# Reshaping a nanobody against a LuxR family regulator

The target is a putative LuxR family regulatory protein from Pseudomonas sp. M47T1, possibly a single domain of it.

Target sequence: MVHSGRGVSSVLSLVRSQDEISIGEFYDKAGDVLWLANLVHNALAIRIDTAVQQQLADSAAEAGLSPREREVLKWTAQGLTSVDVAKVLQLSERTVNFHIARCIEKLGVCNKLSAVVRAVLCGLI

Starting nanobody: DVQLQESGGGLVQAGGSLRLSCAASGSILSFLLIGWWRQAPGKEREFVARILDGKNPYLADSVKGRFTISIDSAENTLALQMNRLKPEDTAVYYCFAIRGGRYWGQGTQVTVSS

Predicted starting complex, target first:
Amino acid sequence: MVHSGRGVSSVLSLVRSQDEISIGEFYDKAGDVLWLANLVHNALAIRIDTAVQQQLADSAAEAGLSPREREVLKWTAQGLTSVDVAKVLQLSERTVNFHIARCIEKLGVCNKLSAVVRAVLCGLI
Amino acid sequence: DVQLQESGGGLVQAGGSLRLSCAASGSILSFLLIGWWRQAPGKEREFVARILDGKNPYLADSVKGRFTISIDSAENTLALQMNRLKPEDTAVYYCFAIRGGRYWGQGTQVTVSS
Repeated sequence: MVHSGRGVSSVLSLVRSQDEISIGEFYDKAGDVLWLANLVHNALAIRIDTAVQQQLADSAAEAGLSPREREVLKWTAQGLTSVDVAKVLQLSERTVNFHIARCIEKLGVCNKLSAVVRAVLCGLI
Repeated sequence: DVQLQESGGGLVQAGGSLRLSCAASGSILSFLLIGWWRQAPGKEREFVARILDGKNPYLADSVKGRFTISIDSAENTLALQMNRLKPEDTAVYYCFAIRGGRYWGQGTQVTVSS
């Protein structure tokens, strides 16, 4: 599941910041406002998502995760099995499992699920 | 605003030991990440060791078994104990931290003579 739904709330918060709108004006303009907010949301989400992905990648590198380890965790967090991750990254399943084991060690956890959770909570993926 | 100050660098013979310290402004346990990177002459900066979330240490493979990283919360310092030093450990060692932003110390020179 893509997290783009949360961006609508943040864009509307930015748009709302200054002005009072009458209830009648609100209803007359609600369609236009929603369309514009949706358009602005999509453009901002793309730019924010790119910047966020770079910041997350930088943080992962600073924490000692290799780019490949980070990629394996990202796909695993999307719900892919090691076999499916191997297909996406054009690796063997054995190689994917090696990267998972490295991530488990580096993050100080006991299993793949915990590695994903810790990476998310620490802002690495 | 986080300020990091390294100390403990110097010249040491191969096989010797040094202990680096990094003093931080504010509580060191509040950092998401605090650790050490190093840069040898003519090379890019490389990861050495870090503590994640105040309690999860990790060291690069090249230094495992020789270096130990720890936090002294009472002194509010990060330490890197470097044992069995090799000439290839010669570098400027930088303290690095994340807490809302990224912060680097000024670096401390470690030189290992053969």

The starting binder, a 114-residue nanobody, has no well-defined seat on the target. Each step makes one or more swaps in the working design, the best so far. Numbering is sequential along each chain and follows no antibody scheme. However plausible they look, the structures and binding effects here are all computed, not measured.

## 1. R50L

Modeling suggests that, upon R50L in CDR2, the binder loses affinity. Neither version settles reliably on the target, so contacts cannot explain the loss. Arg50 stays.

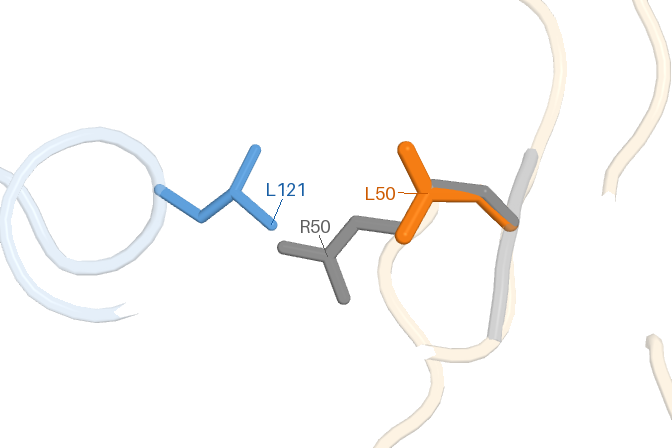
R50L near target Leu121, with the old binder laid onto the new pose, the old side chain gray, the new one orange and target residues blue. In every panel, a dashed line is a polar contact in that particular model; a bond that most other predictions lack is treated as absent in the text.

## 2. I98R

If the binder undergoes I98R in CDR3, the complex is predicted to form far more readily. A defined pose emerges, with Arg98 hydrogen-bonding to target Ser59 and making a salt bridge to Glu62. A long, positive side chain plausibly suits this polar, acidic stretch of helix. This becomes the working design.

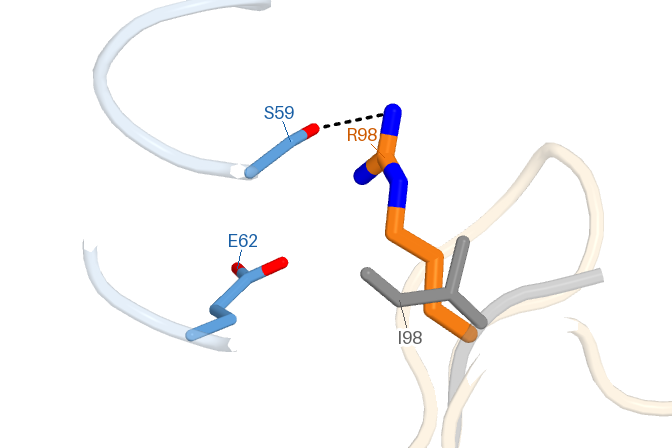
I98R beside target Ser59 and Glu62.

## 3. L33I and G100N

With L33I in CDR1 and G100N in CDR3, the binder is predicted to outbind the working design. Ile33 rests against target Glu62 and Ala63, as the leucine does, and Asn100 grazes target Gln55 where glycine has no lasting contact. Binder Trp37 comes off Glu62. Neither swap can be credited alone, and both are carried forward.

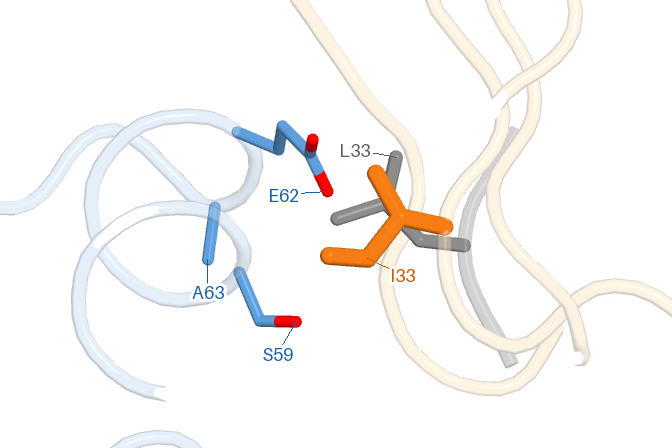
L33I beside target Ser59, Glu62 and Ala63.

## 4. R50M and F96N

Should R50M and the CDR3 swap F96N be adopted, the predicted hold on the target is much weaker. In the working design, Arg50 lies against target Ala63 and hydrogen-bonds to the backbone of Ala63 and Lys106, while Phe96 leans on Glu62. Methionine cannot donate those bonds, and asparagine offers less surface than a ring. Either change could explain why the pose becomes uncertain. Both are dropped.

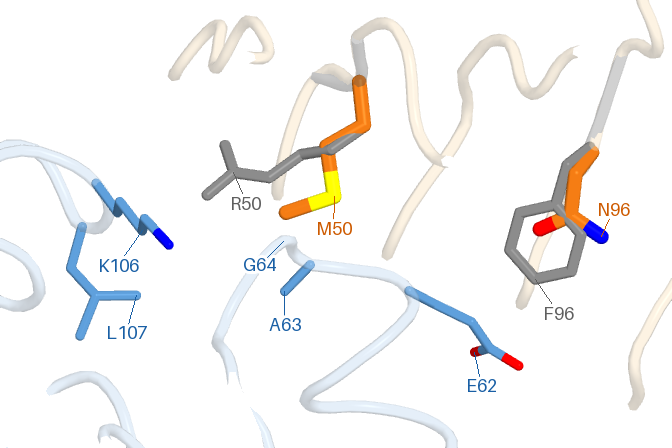
R50M and F96N laid onto the earlier pose, near target Glu62, Ala63, Gly64, Lys106 and Leu107.

## 5. F96H and R102H

The model suggests that F96H with R102H, both in CDR3, leaves affinity lower than before. His96 still meets target Glu62, but the binder's Arg102 trades its packing and salt bridge with that glutamate for a histidine hydrogen bond. The cost could lie there or in the smaller, more polar ring at 96. Neither swap is kept.

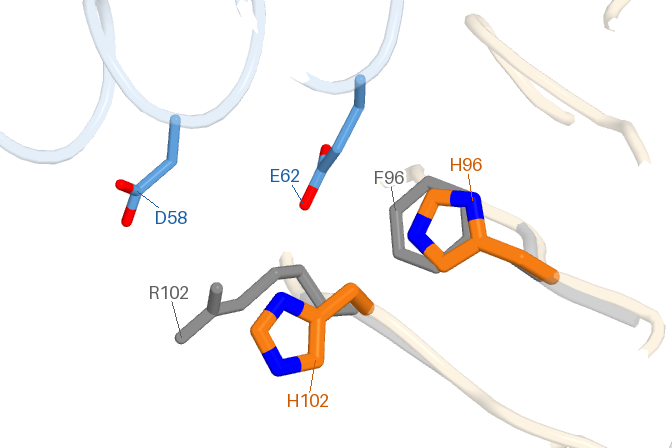
F96H and R102H beside target Asp58 and Glu62.

## 6. R50F

For the R50F variant, computed affinity declines steeply. The binder no longer finds a definite position, and this time a single swap is responsible. Phenylalanine cannot reproduce arginine's hydrogen bonds to the backbone of target Ala63 and Lys106, which suggests that those bonds anchor the complex. Arg50 remains.

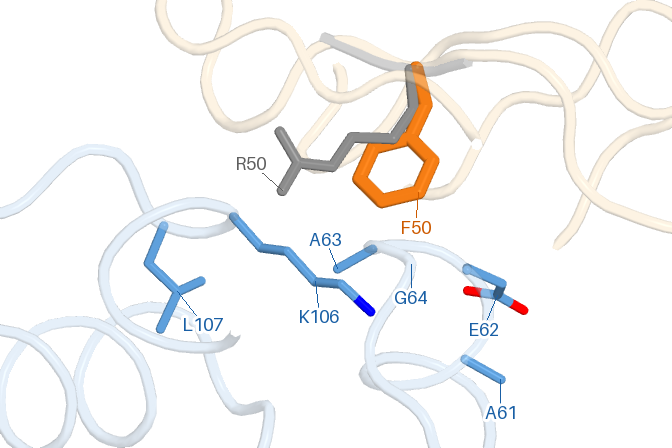
R50F laid onto the earlier pose, near target Ala61 through Gly64, Lys106 and Leu107.

## 7. R50D

Modeling suggests that R50D costs the binder much of its affinity. The pose changes: Asp50 forms salt bridges with the target's Arg102 and Lys106, but also sits near the like-charged Glu69. The new ion pairs apparently cannot make up for that repulsion and the lost backbone bonds. The swap is discarded.

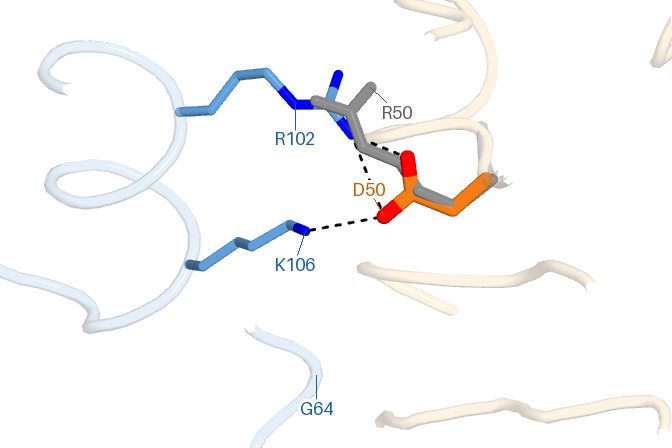
R50D near target Gly64, Arg102 and Lys106, with the old binder laid onto the new pose.

## 8. R98L

If the binder undergoes R98L, the complex is expected to form about as readily. The salt bridge to target Glu62 goes, and Leu98 only brushes Ser59 and Glu62. However, binder Trp37 returns to Glu62 and binder Arg102 gains a hydrogen bond to Ser59, which may compensate. Charge at 98 thus looks dispensable here, though with no gain the working design keeps arginine.

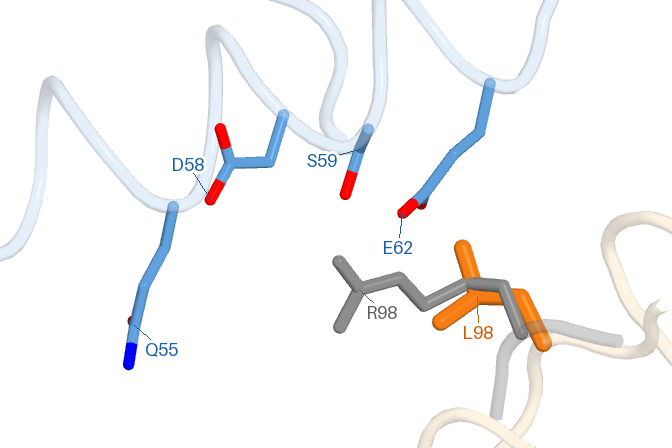
R98L beside target Gln55, Asp58, Ser59 and Glu62.

## 9. L32F and R50K

With L32F in CDR1 and R50K in place, the modeled binder falls far short of the working design. No dependable pose remains. Phenylalanine might crowd target Cys122, where Leu32 normally rests. Lysine keeps the charge at 50 but lacks arginine's forked head for bridging backbone oxygens. The two effects cannot be separated, and both swaps are dropped.

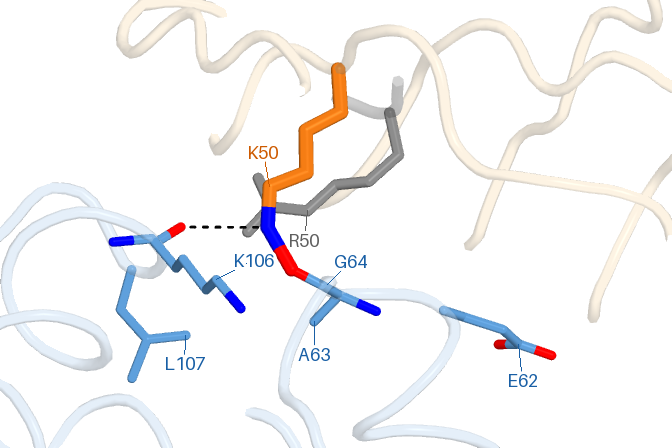
R50K near target Glu62, Ala63, Gly64, Lys106 and Leu107.

## 10. F96W

Should F96W be adopted, the target is predicted to be held far more weakly. Trp96 still lies against target Glu62, but the binder's framework Phe47 loses contact with Gly64. The larger ring may lever the surfaces apart, although so small a contact change hardly explains so large a loss. Phe96 stays.

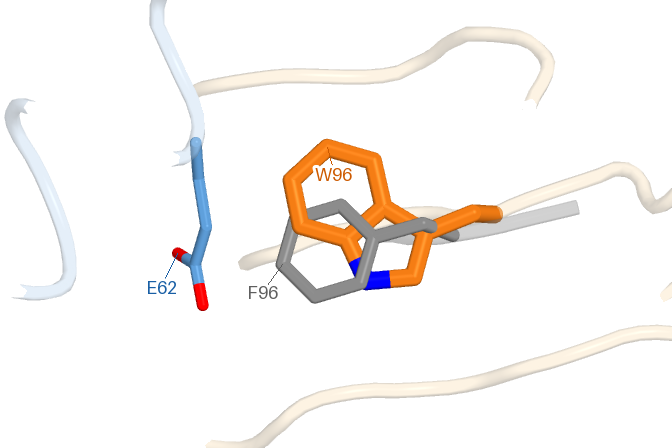
F96W beside target Glu62.

## 11. R102G

The model suggests that R102G leaves affinity about where it was. Glycine gives up the binder's packing and salt bridge at target Glu62, and binder Tyr58 leaves Gly64, but Arg98 settles against Ser59 and Glu62. The two CDR3 arginines seem able to cover for each other. This hints that the loss in step 5 owes more to His96, though neither histidine is tested alone. The working design is unchanged.

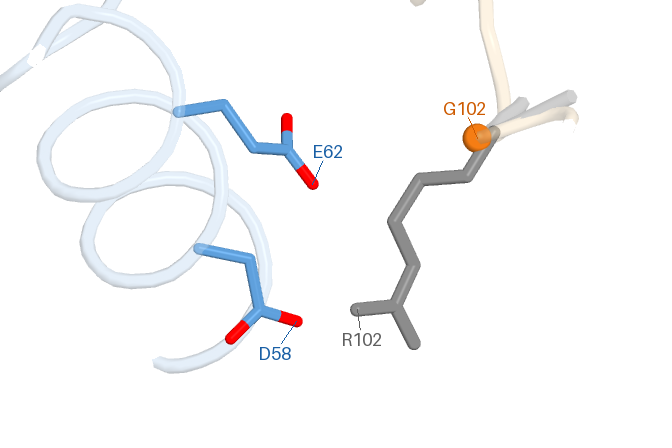
R102G beside target Asp58 and Glu62.

## 12. R98I

For R98I, which restores the starting residue, predicted affinity declines sharply. The salt bridge to target Glu62 disappears and the pose becomes unreliable. Since leucine is tolerated here, lost charge cannot be the whole explanation. Isoleucine branches right beside the backbone, which may distort CDR3 or crowd its neighbors. Arg98 is retained.

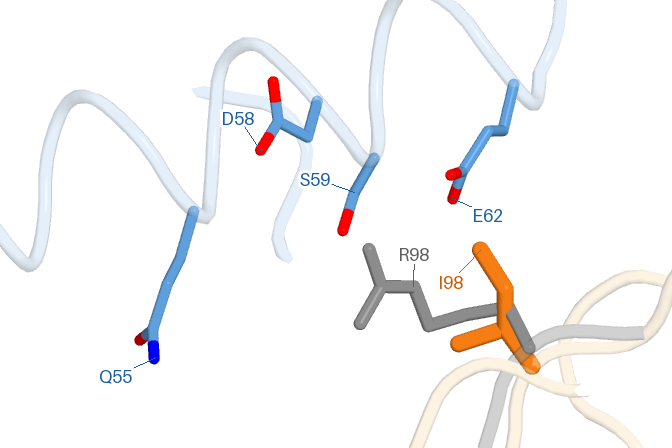
R98I near target Gln55, Asp58, Ser59 and Glu62.

## 13. Y58E

Modeling suggests that, upon Y58E in CDR2, the binder loses a great deal of affinity. Tyr58 lies across target Gly64 and Lys106 and hydrogen-bonds to the target's Arg102, whereas the variant has no clear pose. Glutamate might seem suited to those basic neighbors, but it probably cannot replace the ring's broad, flat surface. Tyr58 stays.

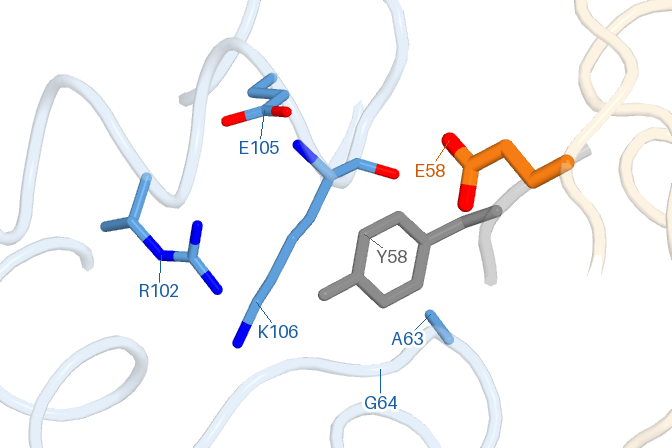
Y58E near target Ala63, Gly64, Arg102, Glu105 and Lys106.

## 14. N56Y

If the binder undergoes N56Y in CDR2, the complex is predicted to form more readily. Asn56 hydrogen-bonds to the backbone of target Lys106 and Leu107. Tyr56 gives up those bonds and reaches target Arg118, both lying against it and hydrogen-bonding to it. An aromatic ring with a polar tip suits arginine well, which likely makes the trade worthwhile. The swap joins the working design.

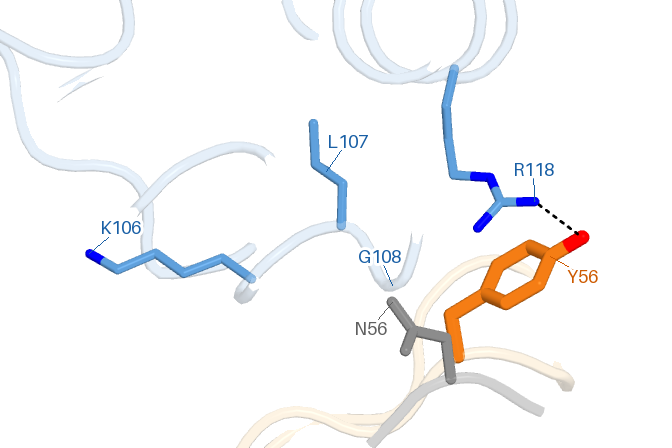
N56Y beside target Lys106, Leu107, Gly108 and Arg118.

## 15. K55R and N100R

With K55R in CDR2 and N100R in place, the binder appears in the model to roughly match the working design. Neither residue at 55 engages the target consistently. Arg100 replaces asparagine's glancing contact with a hydrogen bond to target Gln55, but through its own backbone, so the new charge seems to add little. Neither swap is adopted.

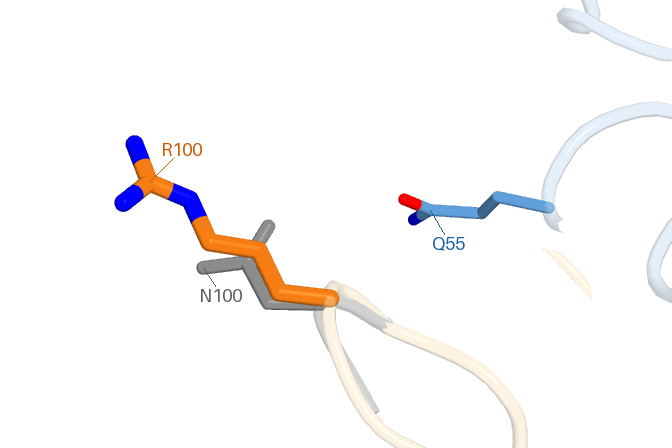
N100R beside target Gln55.

## 16. Y56R and R102W

Should Y56R and R102W be adopted, the computed grip on the target is much weaker. The pose is no longer well defined. Arg56 would bring a positive charge toward target Arg118, and Trp102 would put a bulky ring where the binder's salt bridge to Glu62 stands. Glycine is tolerated at 102, so repulsion or crowding seems likelier than the missing bridge, but neither swap is isolated. Both are dropped.

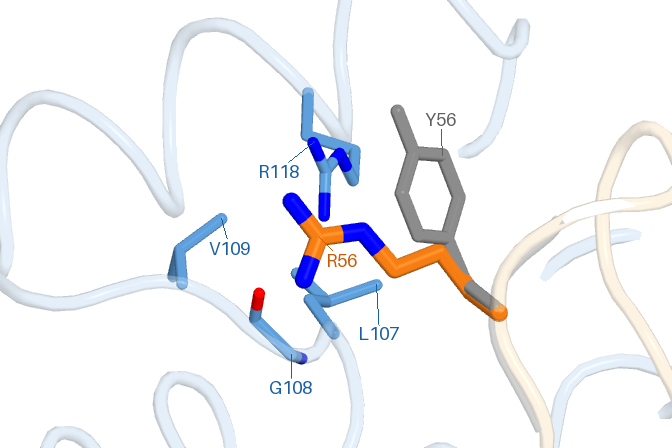
Y56R laid onto the earlier pose, near target Leu107, Gly108, Val109 and Arg118.

## What this target wants

The best design comes from step 14 and carries L33I, N56Y, I98R and G100N. It is predicted to bind far better than the start, through a well-defined interface.

Final nanobody: DVQLQESGGGLVQAGGSLRLSCAASGSILSFLIIGWWRQAPGKEREFVARILDGKYPYLADSVKGRFTISIDSAENTLALQMNRLKPEDTAVYYCFARRNGRYWGQGTQVTVSS

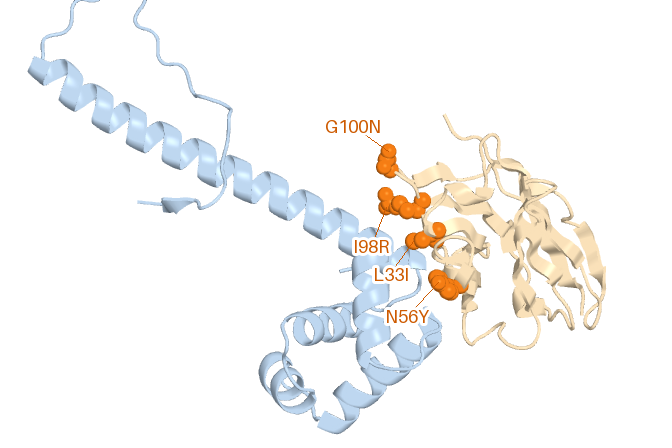
The final complex, with the target pale blue, the binder pale orange and the side chains that differ from the start as orange spheres.

The predictions favor a binder that surrounds target Glu62 and reaches across to Lys106 and Arg118 on a largely helical surface. Binder position 50 calls for arginine, able to bond to the backbone of target Ala63 and Lys106. Over Glu62, the models favor binder Ile33 and a medium-sized hydrophobic ring at 96. Arginines at binder 98 and 102 supply salt bridges, though leucine at 98 or glycine at 102 is tolerated singly.

Tyrosines at binder 56 and 58 suit the target's basic residues, combining packing with hydrogen bonds. Around them, binder Leu32 and Leu52 cover target Cys122, and Phe47 covers Gly64. The framework's Asp61 and Lys64 pair with target Arg102 and Glu105, respectively, although Lys64 also sits near that arginine's like charge.

The predictions argue against replacing binder Arg50, and against tryptophan at 96, isoleucine at 98 and glutamate at 58. Arginine at 56 is suspect, but is tested only alongside another swap. Throughout, side-chain shape and hydrogen-bond geometry seem to count for more than simply adding ion pairs.